# Shaping a nanobody against Csm2

This site on Csm2, a CRISPR system Cms protein from Enterococcus italicus, poses a problem of mixed chemistry. Its largely helical surface sets aromatic and aliphatic side chains among charged ones, so a binder must cover the greasy groups while leaving the charges paired or solvated. All structures and binding effects here are computed from a modelled interface, not measured.

Target sequence: MELAKTKTGEMIDLNFARKVVEENKRVKDNRGRQEIVLFNGLTTSKLRNLLELINHVYTKVYNSDDTTLSEDVRDELEYLKVKFAYESGREPAVRTFIEKTYVDKLVDVVLKKNTKKIFLDYCKYFEALVAYAKFYRMGD

Starting nanobody: QLQLVESGGGLVQAGGSMRLSCAASRNIKNDVMGWHRQAPGKQRELVAKIFGEATEYADSVKGRFTISRDNTKNTVYLQMNSLKVEDTAVYYCAALPPRSDGFYWGQGTQVTVSS

Modelled complex:
Amino acid sequence: MELAKTKTGEMIDLNFARKVVEENKRVKDNRGRQEIVLFNGLTTSKLRNLLELINHVYTKVYNSDDTTLSEDVRDELEYLKVKFAYESGREPAVRTFIEKTYVDKLVDVVLKKNTKKIFLDYCKYFEALVAYAKFYRMGD
Amino acid sequence: QLQLVESGGGLVQAGGSMRLSCAASRNIKNDVMGWHRQAPGKQRELVAKIFGEATEYADSVKGRFTISRDNTKNTVYLQMNSLKVEDTAVYYCAALPPRSDGFYWGQGTQVTVSS
Repeated sequence: MELAKTKTGEMIDLNFARKVVEENKRVKDNRGRQEIVLFNGLTTSKLRNLLELINHVYTKVYNSDDTTLSEDVRDELEYLKVKFAYESGREPAVRTFIEKTYVDKLVDVVLKKNTKKIFLDYCKYFEALVAYAKFYRMGD
Repeated sequence: QLQLVESGGGLVQAGGSMRLSCAASRNIKNDVMGWHRQAPGKQRELVAKIFGEATEYADSVKGRFTISRDNTKNTVYLQMNSLKVEDTAVYYCAALPPRSDGFYWGQGTQVTVSS
């Protein structure tokens, strides 16, 4: 998986997904109980809602035999950026998540490269972010 | 739909070893997997969890228990060494898929450690 590099030159891959979640994890003491806070308050429900924004695009691409993205899929990816901007404006924790993980900027990489493979790799990256967030919160 | 079936529990002497298995009805590569246990009269507690190469353990089992997975067999394992009487519990396999808010649970397997 080779999606893009961060501003500091790190490859955005599945190892980066683990690292960025881990770096944005804080342990908070809540009356003697240790509580995990991710991205300054991003809830698991919000994270799942963000993942749902790509689900029907994922289904269209996964079921396609084409190695490139259709115009319909490309239009939906352009609108996905609008949805990310909207959610970022509503909630600072969502903004932090999007900024630290590059999930909005990576849509531009997908549109530029215009391949089924890169889109599916983007989806795998997003799923890994969700999974690591859930991993750190399991047992809470 | 995900189904989890635990096996490998039973009676073992203190200081002994036991390996639990959790067979999943589908590929679990993308799921957070864990083992929980519930002793009589106590609340269910996390014992170990795994996703990718990441693992974490309860303090009470660190150094004695090892969680692992074989994605080709859709199976998660819990290797339990240096067993103590206080490890006696029903052990449950748990899965947390990326697109689900809730856990999928197995029916549990009894582990009894005798002195």

Numbering runs sequentially along each chain, without an antibody scheme. Initially, the binder's CDR1, CDR2 and framework surround target F135 and M138, while its CDR3 backbone hydrogen-bonds to target K134. Each mutant is made from the parent sequence, meaning the best design so far.

## 1. A54K

Binder A54, in CDR2, rests against target F135. The substitution is predicted to be affinity-neutral and is not kept. Lysine retains that contact, reaches target R18 and forms a salt bridge with target E22. Losses elsewhere, including binder K49's hydrogen bond to the target Y136 backbone, may offset these gains.

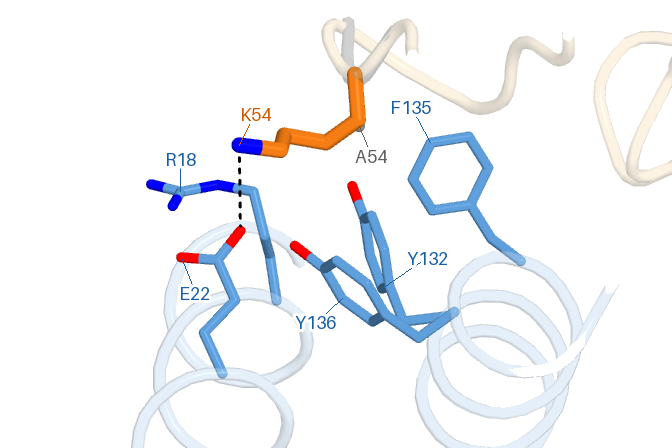
A54K near target R18, E22 and F135, with the old side chain gray, the new one orange and target residues blue. In every panel, a dashed line is a polar contact in that particular model; the discussion ignores those that don't recur across predictions.

## 2. P97E/P98F

Both CDR3 prolines hydrogen-bond through their backbones to target K134. Carrying P97E/P98F, the binder is predicted to bind worse than the parent sequence, which stays. Both bonds survive, and F98 meets target E127, V130 and A131, but binder R99 loses its contact with target L51 and its hydrogen bond to target N55. The bulky ring or the replacement of P97 may disturb the loop; this mutant cannot separate them.

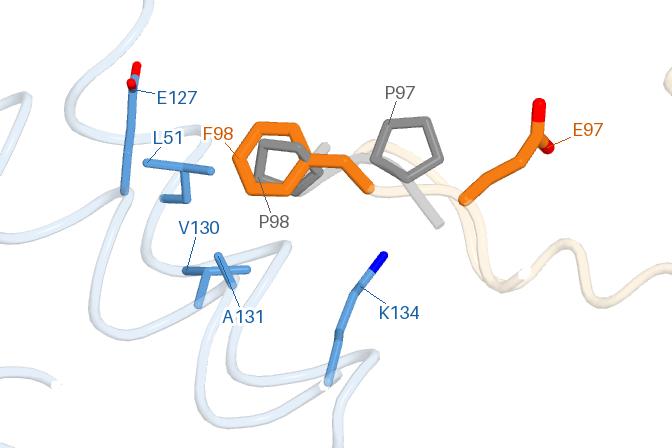
P97E/P98F beside target E127, V130, A131 and K134.

## 3. S100W

S100, in CDR3, also makes a backbone hydrogen bond to target K134. For S100W, we'd expect weaker binding than the parent sequence's, so serine stays. Tryptophan lies against target R48 and E52, hydrogen-bonding to the latter, but loses the backbone bond, which binder R99 picks up. Accommodating the large ring probably rearranges the loop at a cost.

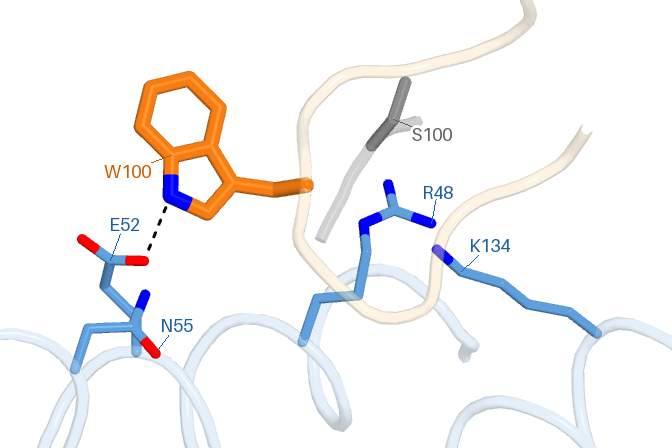
S100W with target R48, E52, N55 and K134.

## 4. R99Y

R99, in CDR3, touches target L51, hydrogen-bonds to target N55 and forms a salt bridge with target E127. R99Y is predicted to be slightly affinity-enhancing and is carried forward. Tyrosine gives up the salt bridge, keeps the other two interactions and adds packing against target E52. A ring with a polar tip may fit this helix a little better than a flexible cation.

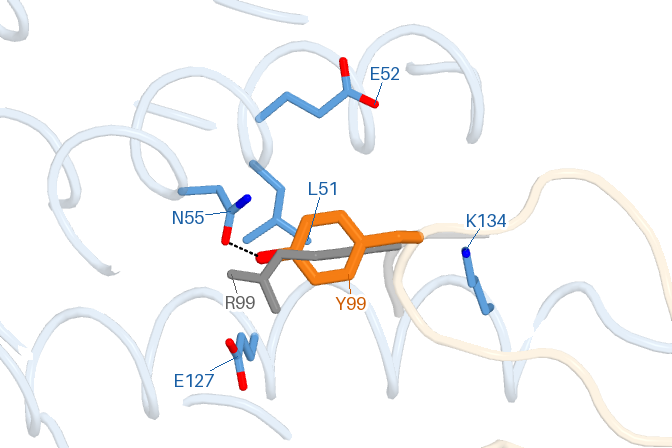
R99Y among target L51, E52, N55 and E127.

## 5. V32F

V32, in CDR1, nestles among target A131, K134, F135 and M138. With V32F, the binder is modelled as binding far worse than the parent sequence, so valine remains. Phenylalanine touches the same residues, but binder L46 loses target M138 and G139, and binder K49 no longer packs against M138. The ring probably wedges the surfaces apart.

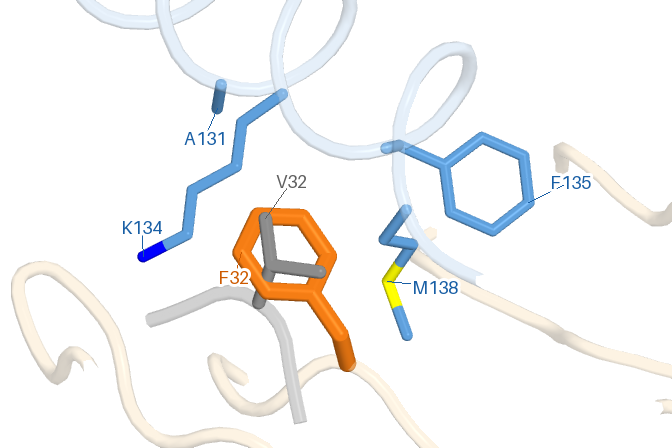
V32F against target A131, K134, F135 and M138.

## 6. P98L

P98 contributes one of the CDR3 backbone bonds to target K134. We'd expect this mutant to bind more strongly than the parent sequence, and it becomes the new parent. Leucine preserves the bond and adds contacts with target E127, V130 and A131, likely burying more nonpolar surface. Phenylalanine reaches this patch in mutant 2, so either its shape or the accompanying P97E may explain the difference.

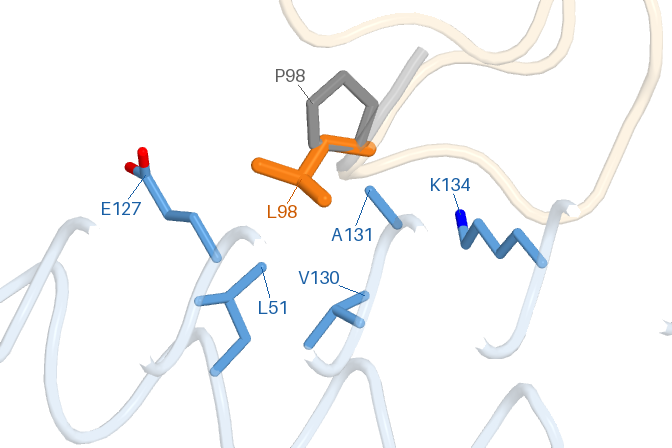
P98L beside target E127, V130, A131 and K134.

## 7. V32E

In the current parent, binder V32 contacts target K134, F135 and M138. V32E is predicted to be strongly affinity-reducing and is dropped. Of those contacts, glutamate keeps only F135; the binder shifts, and its L46 again leaves target M138 and G139. Burying a charge is probably costly, and together with V32F this suggests a need for a small nonpolar side chain.

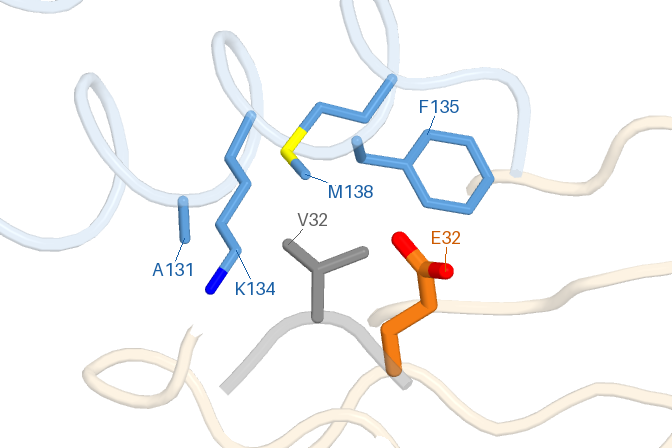
V32E with target A131, K134, F135 and M138.

## 8. M33I/E56L

M33 in CDR1 only grazes target M138, while E56 in CDR2 lies against target F135 and Y136. Carrying both substitutions, the binder is expected to bind worse than the parent sequence, and neither is kept. Both positions retain their contacts, while binder Y99 trades packing on target E52 for hydrogen bonds elsewhere. The contacts do not clearly explain the decline.

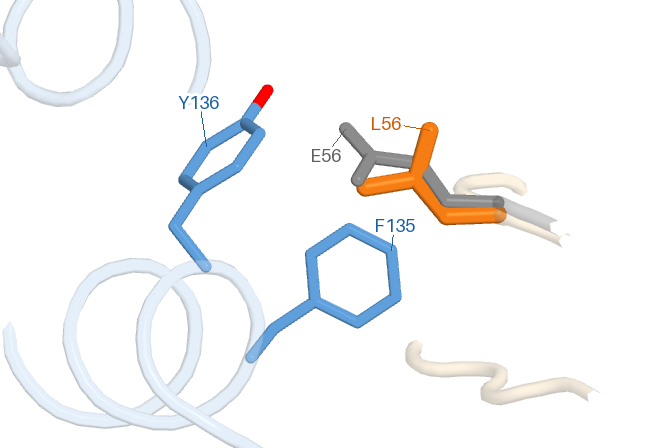
E56L beside target F135 and Y136.

## 9. Y99E

Binder Y99 covers target L51, E52 and N55, hydrogen-bonding to the last. For Y99E, we'd expect binding to be weaker than the parent sequence's, so tyrosine stays. Glutamate keeps the hydrogen bond but loses the packing and sits near the negative target E52. Lost burial and charge repulsion are both plausible causes.

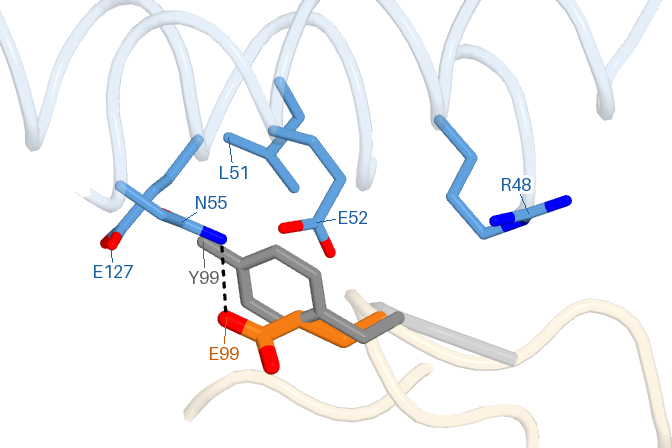
Y99E near target L51, E52 and N55.

## 10. I50L/L98N

I50 in CDR2 scarcely reaches target F135, while L98 in CDR3 covers target E127, V130 and A131. The pair is predicted to reduce affinity and is discarded. L50 remains marginal. N98 still touches V130 and A131 of the target and hydrogen-bonds to its backbone at E127 and A131. These bonds may not repay stripping water from an amide, although I50L could also contribute.

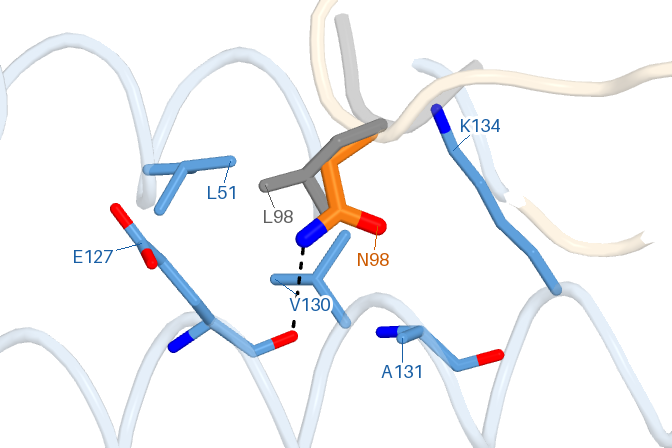
L98N with target E127, V130, A131 and K134.

## 11. N30K/F103Y

N30 in CDR1 lightly brushes target E127 and A131, and F103 in CDR3 leans on target M138. With N30K/F103Y, the binder is predicted to bind better than the parent sequence, and both are carried forward. K30 forms a salt bridge with target E127. Y103 keeps its packing and adds a hydrogen bond to the target G139 backbone. Either new polar interaction could account for the gain, since neither substitution is tested alone.

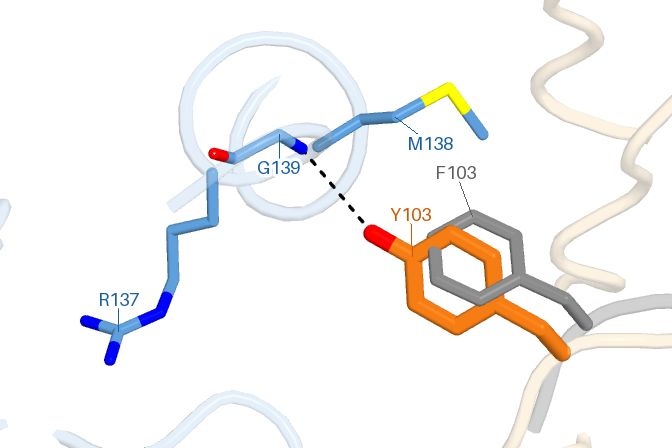
F103Y beside target R137, M138 and G139.

## 12. S100V

Binder S100 still engages target K134 through its backbone. We'd expect S100V to bind on par with the parent sequence, which is retained. Unlike tryptophan, valine preserves that hydrogen bond, suggesting that a small side chain suffices as long as the backbone stays in place.

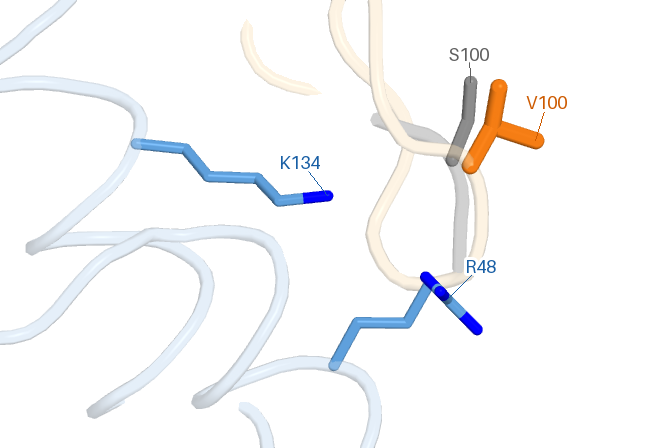
S100V near target R48 and K134.

## 13. K29I

K29, in CDR1, has no lasting contact with the target. K29I is computed to be affinity-neutral and is not adopted. Isoleucine finds no steady partner either, consistent with a position outside the interface.

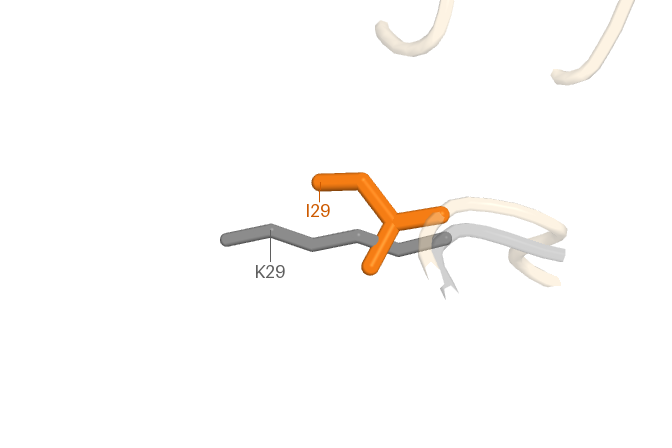
K29I, with no target residue close enough to draw.

## 14. A54E

Binder A54 still sits against target F135. Carrying A54E, the binder is predicted to bind like the parent sequence, so alanine stays. Glutamate adds a salt bridge with target R18, while binder E56 loses target Y136 and binder L98 loses target L51. Either charge at position 54 finds a partner without a net gain, perhaps because other contacts slip in exchange.

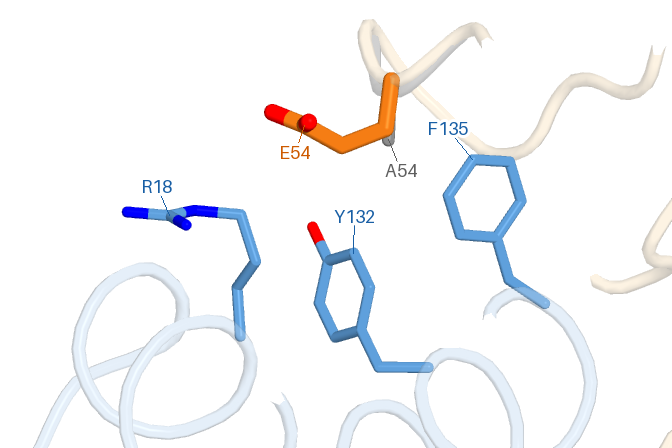
A54E with target R18, Y132 and F135.

## 15. A94W

A94, at the base of CDR3, makes only glancing contact with target M138. For A94W, expected binding is weaker than the parent sequence's, and it is not kept. Tryptophan presses against that methionine, but binder V32, H36 and L46 all lose contact with it. The ring seems to disrupt an existing pocket.

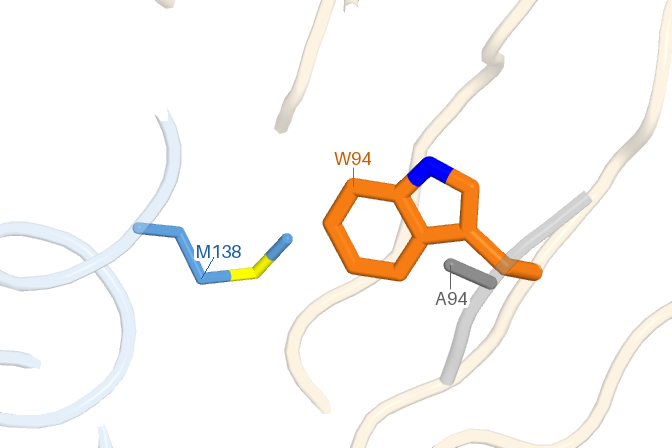
A94W beside target M138.

## The resulting design

The best design carries N30K/P98L/R99Y/F103Y. It is predicted to bind far better than the starting nanobody, and its interface is modelled with confidence.

Final sequence: QLQLVESGGGLVQAGGSMRLSCAASRNIKKDVMGWHRQAPGKQRELVAKIFGEATEYADSVKGRFTISRDNTKNTVYLQMNSLKVEDTAVYYCAALPLYSDGYYWGQGTQVTVSS

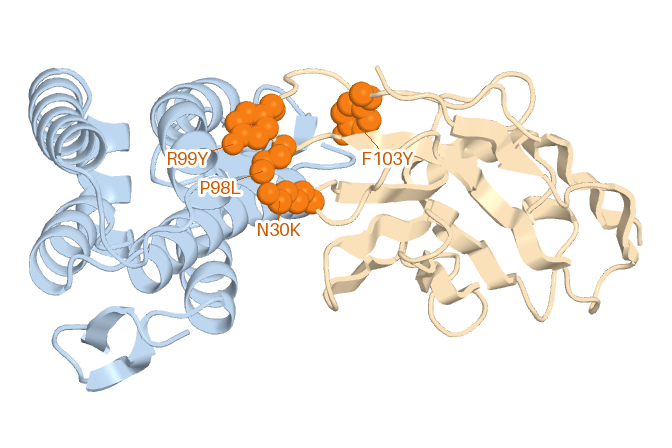
The final complex, with the target pale blue, the binder pale orange and side chains that differ from the start as orange spheres.

## What this target wants from a binder

The predictions favor a close fit around target F135 and M138, supplied by binder V32, H36, L46, K49, F51 and the ring at 103. They also favor keeping the backbone bonds from binder positions 97, 98 and 100 to target K134.

On the binder, position 32 does best small and nonpolar, and position 100 tolerates serine or valine. Leucine at 98 suits the patch at target V130 and A131, and tyrosine at 99 has a slight edge over arginine along target L51, E52 and N55. Binder K30 and Y103, reaching target E127 and G139, are supported as a pair. The substitutions tried at binder 29 and 54 make little difference.

Above all, the predictions argue against bulk or negative charge at binder 32. They also disfavor tryptophan at 94 or 100, glutamate at 99, and the pairs P97E/P98F, M33I/E56L and I50L/L98N. New contacts appear most useful when they leave the existing core undisturbed.